A tyrosine on one helix of the target, an HTH arsR-type domain-containing protein from the Patescibacteria group, is the most distinctive residue of the site considered here. The binder is a nanobody of 118 residues.

The target sequence is: MITNYRSLERVVKGFANHNRLKILELLKKEPELSVADIAERLKIGYENTSDHIRKLAIAGLVMKRNDGPNVRHKLTFRANSILVFCKKLE

The starting binder sequence is: ELQLVESGGGLVQAGGSLTVSCAASGFTISNYVMGWSRQAPGKERELVAYILPSGSTNYEDTVKGRFTISRDNAKNTLYLQMNSLKPEDTAMYYCARLGQGPGDTTYWGQGTQVTVSG

Backbone model:
């Protein structure tokens, strides 16, 4: 039984977007990418990419890692579960 | 205090060249992704060029080969050299410190007008 519907809603809304799903899948395959890297790989605008990554982080699906001025992003454990779920839906 | 002050805009003939500058204060530009966006009347703002802390650059396809982004870290100043200008390049040009995801928002300057005639 689901125990916190509002918390789950936030997570679901966080990945309910085709570009955000592409970002999750990309980071599974190639971890530790910057906003610029992700934007280039997916051919979406830098600002839109940055916004998507922020939304994914709010949902607990992506976290950042800084290496000096280099800001990179990786999946959380929750994001792996989301990707397994999504593959089952196809 | 974070400030981005653009200058160097003006009127230029089609085929001409112009350099716009952005003096930054309150942070060190070489530690951030810096960029130039433009907005023509009635159009959405579009990012035309950016430069990473590493110095690597990226350009929007319509300006590639004509525009060059650069920076002078000693002066904490960002530049956009615009060559082979077209009337379509007419816009307000904004300097930006681009957000890098969580907890990092984009900051914009007030802009400098570039008008390409002919």
């Amino acid at each position: 039984m689901i125990t916190n519907y509002r918390s789950l809603e936030r997570v679901v809304k966080g990945f309910a977007n085709h570009n955000r799903l592409k970002i999750l899948e990309l980071l599974k395959k190639e971890p530790e990418l910057s906003v610029a890297d992700i934007a280039e790989r997916l051919k979406i605008g830098y600002e839109n990419t940055s916004d998507h990554i922020r939304k994914l982080a709010i949902a607990g699906l992506v976290m950042k890692r800084n290496d000096g001025p280099n800001v990179r992003h990786k999946l959380t454990f929750r994001a792996n579960s989301i990707l397994v779920f999504c593959k089952k839906l196809e | 205090e974070l400030q981005l002050v653009e200058s160097g805009g003006g009127l230029v003939q089609a085929g001409g060249s112009l350099t716009v500058s952005c003096a930054a204060s309150g942070f060190t530009i070489s530690n951030y992704v810096m960029g130039w966006s433009r907005q023509a009347p009635g159009k959405e703002r579009e990012l035309v060029a950016y430069i990473l802390p590493s110095g690597s650059t990226n350009y929007e396809d319509t300006v590639k080969g004509r525009f060059t982004i650069s920076r002078d870290n000693a002066k904490n100043t960002l530049y956009l050299q615009m060559n082979s200008l077209k009337p379509e390049d007419t816009a307000m040009y904004y300097c930006a410190r681009l957000g890098q995801g969580p907890g990092d928002t984009t900051y914009w300057g007030q802009g400098t007008q570039v008008t390409v005639s002919g």

Both chains are numbered sequentially, without an antibody numbering scheme. All structures, and all judgements of whether binding rises, falls or holds, are computed rather than measured.

At the start, binder residues Val33 (CDR1), Leu47 (framework), Tyr50 (CDR2) and Leu98 (CDR3) gather around that tyrosine, Tyr46, while CDR3 continues past target Ser50 toward Lys64 and His73. Each mutant is made from, and compared with, the best design so far, called the template.

Carrying P102D+G103T, the modelled complex appears more stable than the starting one. In CDR3, Pro102 rests against target Ile53, Ala57 and Lys64, with a backbone hydrogen bond to the lysine. Asp102 trades these contacts for a salt bridge to Lys64, and Thr103 grazes target Arg54, where glycine had no steady partner. Charge pairing may explain the gain, although neither substitution is isolated. Both enter the template.

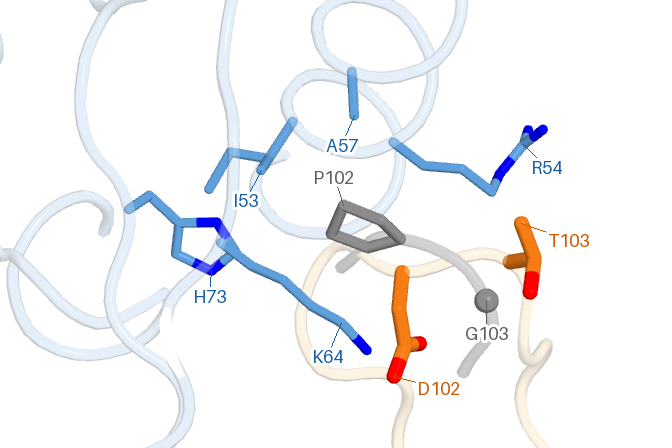
P102D+G103T near target Arg54, Ala57 and Lys64, with old side chains in gray, new ones in orange and target residues in blue. In every panel, a dashed line is a polar contact in that particular model; only those that persist from model to model count as bonds in the text.

The P53M+T103N mutant is predicted to bind far worse and is set aside. In the template, Pro53 of CDR2 lies against Pro69 in a target loop, and binder Thr103 only brushes the target. The mutant cannot be placed reliably, so the loss of a compact fit between two rings is only a possible cause.

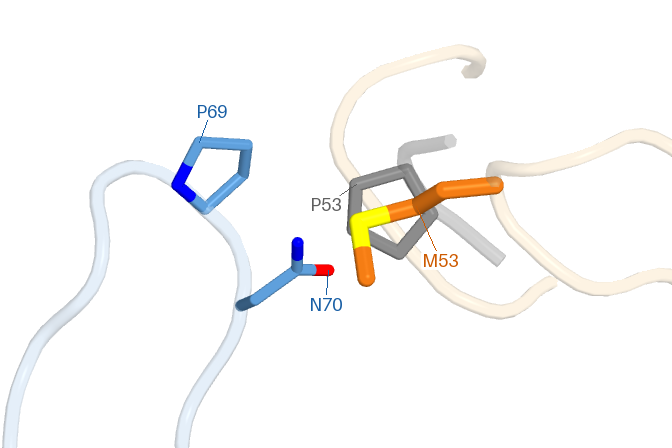
P53M beside target Pro69 and Asn70.

With G99P+D102P in place, the binder is expected to outbind the template. In CDR3, Pro99 keeps the backbone hydrogen bond to target Tyr46 and replaces one to Ser50 with packing, while the restored Pro102 gives up the salt bridge to rest on target Ala57 and Lys64. Binder Gln100 gains a hydrogen bond to the backbone of target Pro69, though binder Leu98 and Gly101 lose contacts with target Glu47 and Ser50, respectively. The prolines may stiffen the loop in a suitable shape, and both are carried forward.

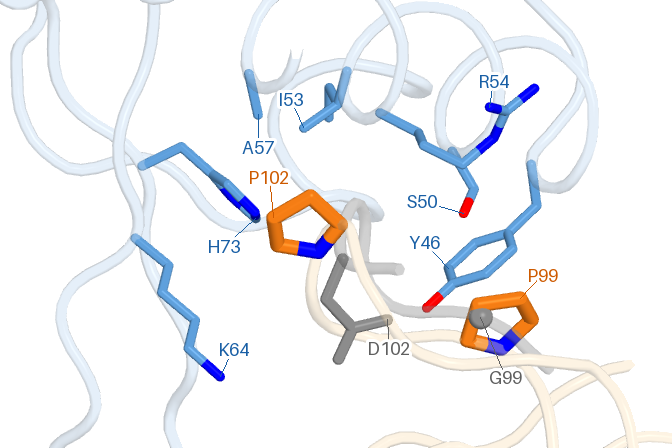
G99P+D102P with target Tyr46, Ser50, Ala57 and Lys64.

The computed affinity conferred by L52V exceeds that of the template. Leu52 of CDR2 presses on target Ala36, whereas the shorter valine scarcely reaches it. Binder Tyr50 regains its starting contact with that alanine, suggesting that a smaller neighbour lets the ring settle. Val52 is retained.

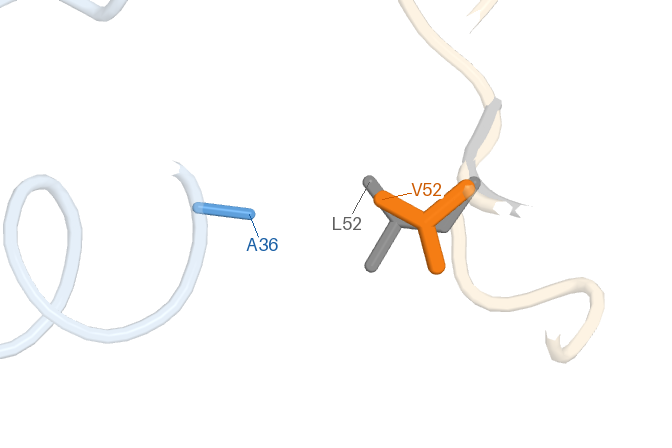
L52V beside target Ala36.

Y50L+D104E greatly weakens predicted binding. The template's Tyr50 spans target Ala36 and Tyr46, and Asp104 in CDR3 forms a backbone hydrogen bond with target Arg54. No dependable arrangement emerges for the mutant, which is discarded. Leucine may cover too little of the surface beneath the ring, but the longer acid could also contribute.

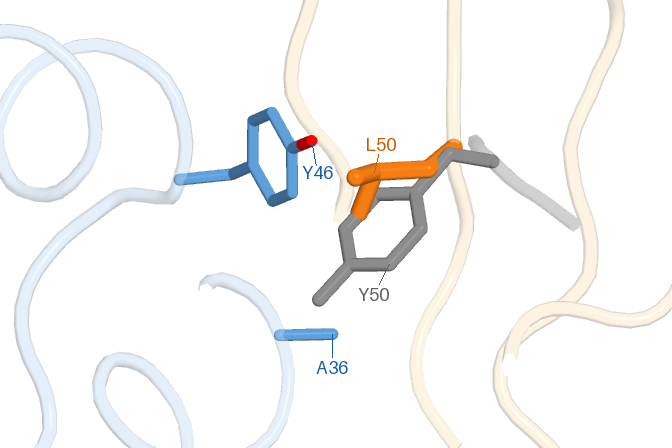
Y50L with target Ala36 and Tyr46.

Carrying P99A, the modelled complex appears less stable, so proline stays. Alanine preserves the backbone hydrogen bond to target Tyr46 but no longer lies against Ser50. Binder Tyr50 also leaves target Ala36, and binder Gln100 loses its backbone hydrogen bond to target His73, as though a looser CDR3 shifted the wider interface.

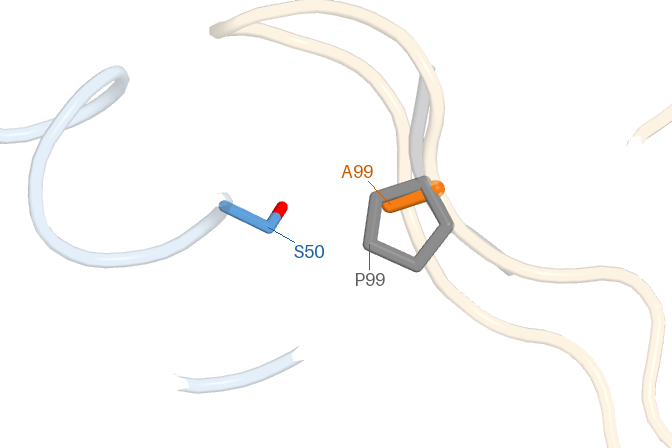
P99A beside target Ser50.

For S56G+N58R, the prediction is that binding stays about the same. Neither original CDR2 residue contacts the target steadily, nor does Gly56, but Arg58 forms a salt bridge with target Glu40. An exposed ion pair may barely repay the cost of shedding water, or the glycine may offset it. The template is unchanged.

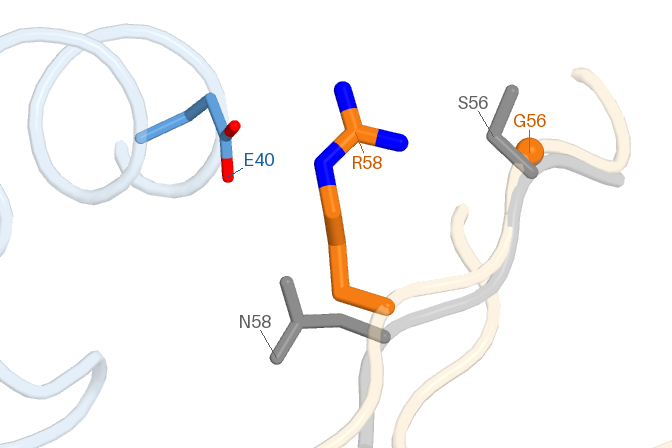
S56G+N58R near target Glu40.

With P99K in place, the binder is expected to fall far short of the template. Lysine keeps proline's contacts with target Tyr46 and Ser50 but brings a positive charge close to target Arg54. Binder Tyr50, Pro53 and Gln100 lose their respective contacts with target Ala36, Pro69 and His73, while binder Tyr32 reaches Pro69 and binder Thr103 hydrogen-bonds to target Lys64. Repulsion plausibly compounds the loss of rigidity, and the mutant is dropped.

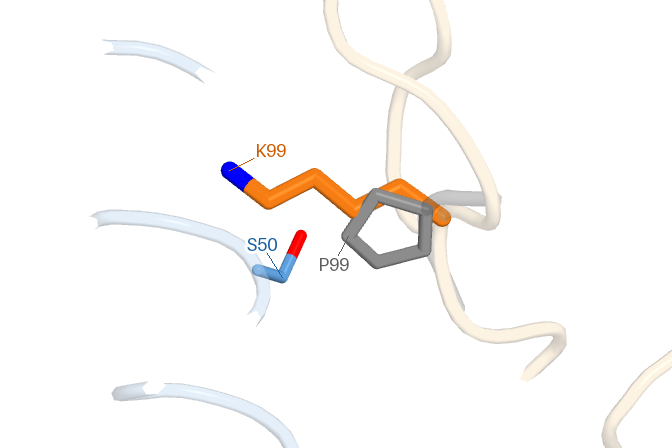
P99K beside target Ser50.

The computed affinity conferred by Y50L+P102E trails that of the template by a wide margin. The pair removes both the aromatic ring over target Ala36 and Tyr46 and the proline against target Ala57 and Lys64. Glutamate could in principle pair with that lysine, but the model is too uncertain to show it. Neither substitution is kept.

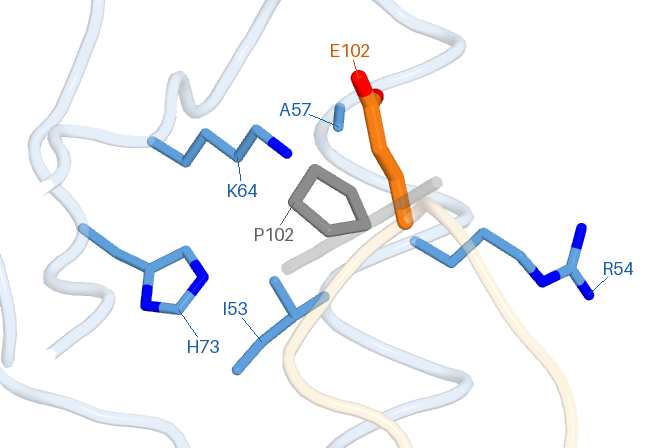
P102E near target Ile53, Ala57 and Lys64.

T103D has no appreciable effect on predicted binding, and threonine remains. This CDR3 position exchanges a glancing contact with target Arg54 for one with Lys64, apparently too slight for the new charge to matter. The hydrogen bond from binder Gln100 to target His73 disappears without evident cost.

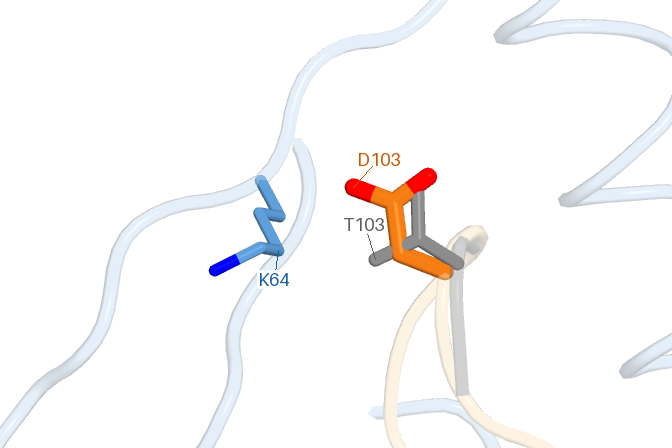
T103D beside target Lys64.

Carrying T103G+T105Y, the modelled complex appears about as stable as the template, which is retained. Gly103 loses the light touch on target Arg54, and binder position 105 finds no steady partner as either threonine or tyrosine. Binder Pro102 gains a backbone hydrogen bond to target Lys64 as Gln100 loses its own to target His73. Both substituted CDR3 positions seem peripheral.

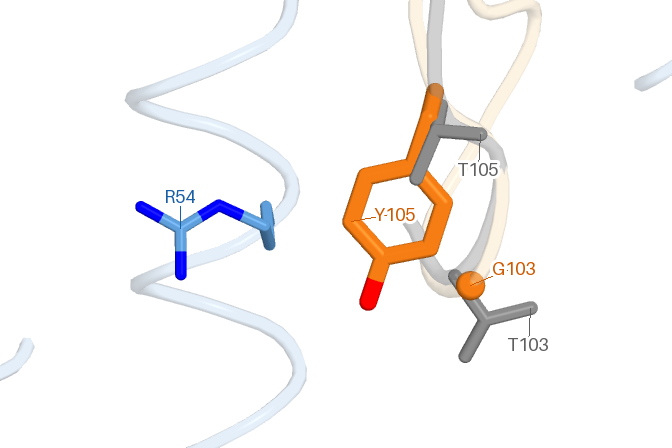
T103G+T105Y near target Arg54.

The V33W+V52L mutant is predicted to bind far worse and is not adopted. Binder Val33 sits against target Tyr46, and binder Val52 skims target Ala36. The mutant's placement is unresolved, but tryptophan may overcrowd the pocket around Tyr46, and leucine has already ranked below valine at position 52.

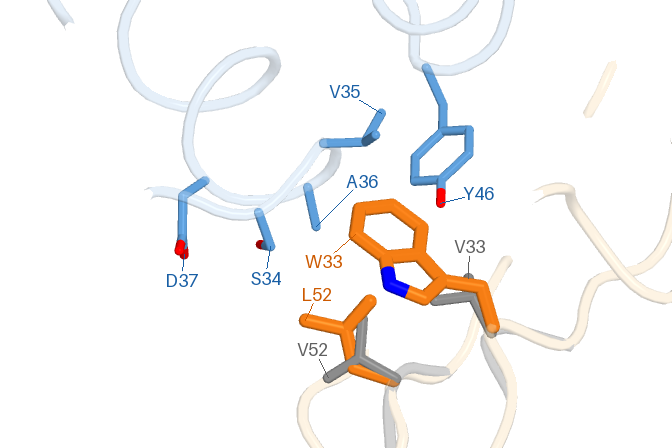
V33W+V52L laid onto the template's pose, near target Ala36 and Tyr46.

With P99S in place, the binder is expected to underperform the template. Serine keeps the backbone bond to target Tyr46 and hydrogen-bonds to Ser50, while framework Arg45 gains a salt bridge with target Glu47. As with alanine, however, binder Tyr50 and Gln100 lose their contacts with target Ala36 and His73. Added polar contacts apparently cannot replace the shape of proline, which stays.

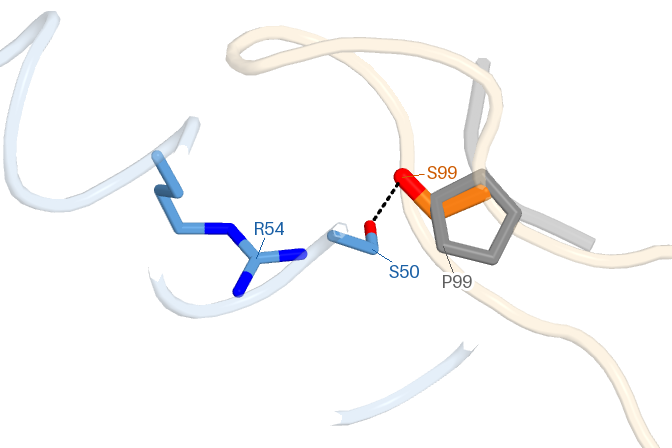
P99S with target Ser50 and Arg54.

The computed affinity conferred by P102A+D104S lies far below that of the template. Ala102 abandons target Ala57 and Lys64 and merely grazes Arg54, while Ser104 lacks the backbone hydrogen bond to that arginine. Binder Gln100 also loses its bond to target His73. Together the substitutions seem to release this stretch of CDR3, and both are rejected.

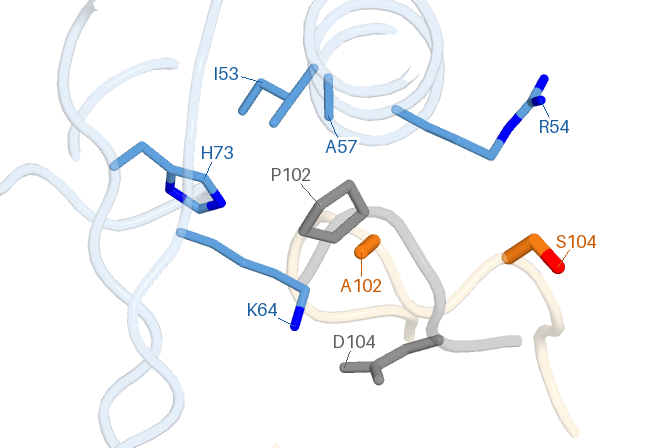
P102A+D104S with target Arg54, Ala57 and Lys64.

V33A+Y50K sharply weakens predicted binding and is set aside. Both original binder residues flank target Tyr46, with Tyr50 also covering Ala36. No trustworthy model results, but shrinking one side chain and charging the other would plausibly dismantle this hydrophobic enclosure.

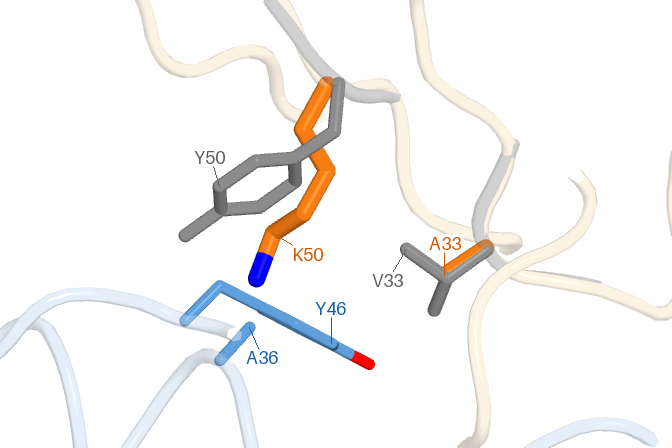
V33A+Y50K laid onto the template's pose, with target Ala36 and Tyr46.

Carrying Y50M+P53Y, the modelled complex appears far less stable, and the template stands. In CDR2, a flexible chain replaces the ring on target Ala36 and Tyr46, and a bulky ring replaces the proline on target Pro69. The new contacts cannot be established, leaving each substitution's share unknown.

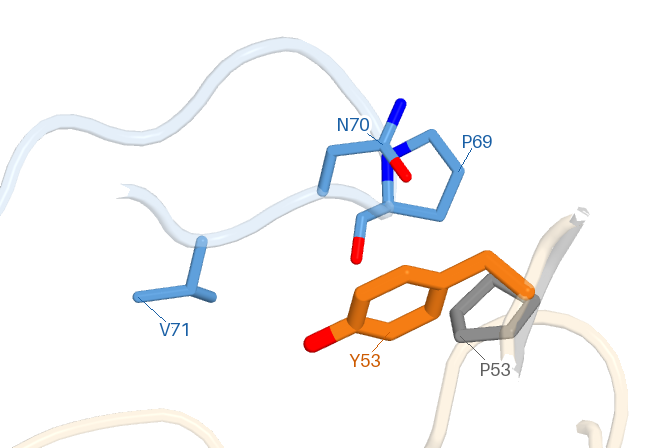
P53Y laid onto the template's pose, near target Pro69, Asn70 and Val71.

For P53V+G101Y, the prediction is much poorer binding, and neither substitution is retained. Binder Pro53 meets target Pro69, while Gly101 of CDR3 passes lightly over target Lys64, Val71 and His73. There may be no room for tyrosine against these strands, although the mutant docks too uncertainly to confirm it.

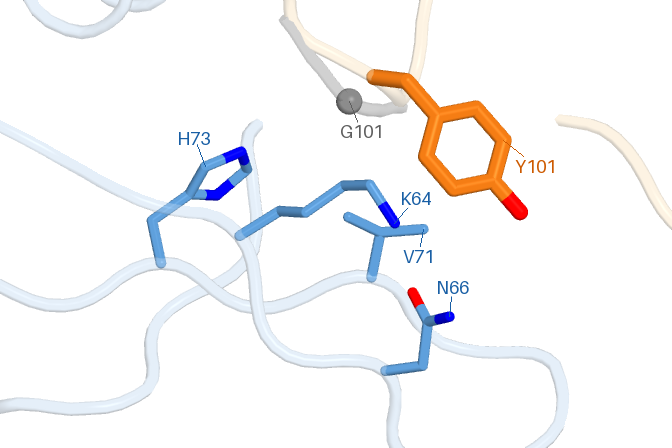
G101Y with target Lys64, Val71 and His73.

With Y50W in place, the binder is expected to bind less well than the template. Tryptophan still lies against target Tyr46 but loses Ala36, and binder Gln100 loses its bond to target His73. Aromatic character alone seems insufficient, since the smaller tyrosine, which is kept, fits both target residues.

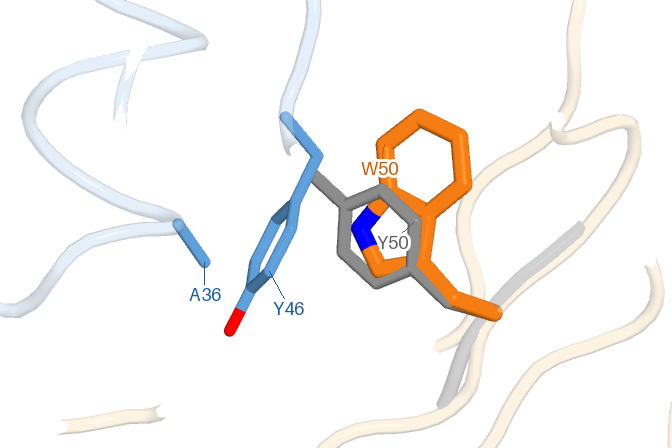
Y50W with target Ala36 and Tyr46.

The best design of the series carries L52V+G99P+G103T and has the sequence: ELQLVESGGGLVQAGGSLTVSCAASGFTISNYVMGWSRQAPGKERELVAYIVPSGSTNYEDTVKGRFTISRDNAKNTLYLQMNSLKPEDTAMYYCARLPQGPTDTTYWGQGTQVTVSG

It is predicted to bind far better than the start, and its interface is modelled with moderate confidence.

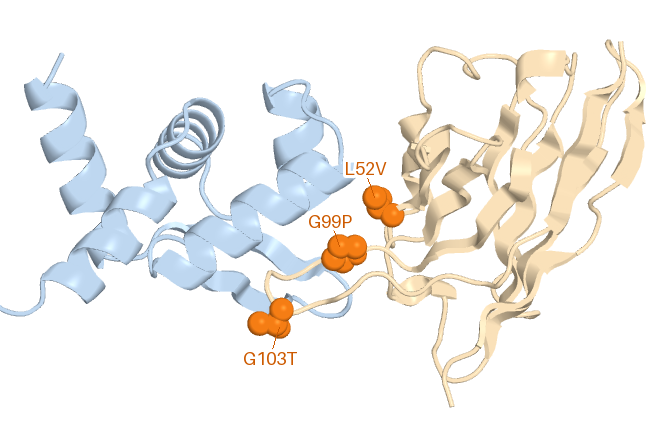
The whole final complex, with the target in pale blue, the binder in pale orange and the side chains of L52V+G99P+G103T as orange spheres.

Against this target, the predictions favor a hydrophobic enclosure for Tyr46, built from binder Val33, Leu47, Tyr50 and Leu98, with tyrosine preferred to tryptophan at position 50 and valine to leucine at nearby 52. In CDR3 they favor Pro99 against target Ser50, where alanine, serine and especially lysine do worse. Binder Gln100 reaches target Pro69, Val71 and His73, although the His73 bond appears dispensable.

On the weaker evidence of paired substitutions, they also favor Pro53 against target Pro69, Gly101 beside the strands, Pro102 on target Ala57 and Lys64, and Asp104 by target Arg54. Binder positions 56, 58, 103 and 105 appear tolerant, and an added salt bridge is no guarantee of predicted gain. The changes to avoid are those that crowd or open the Tyr46 enclosure, add bulk at positions 53 and 101, loosen CDR3, or place a positive charge near target Arg54.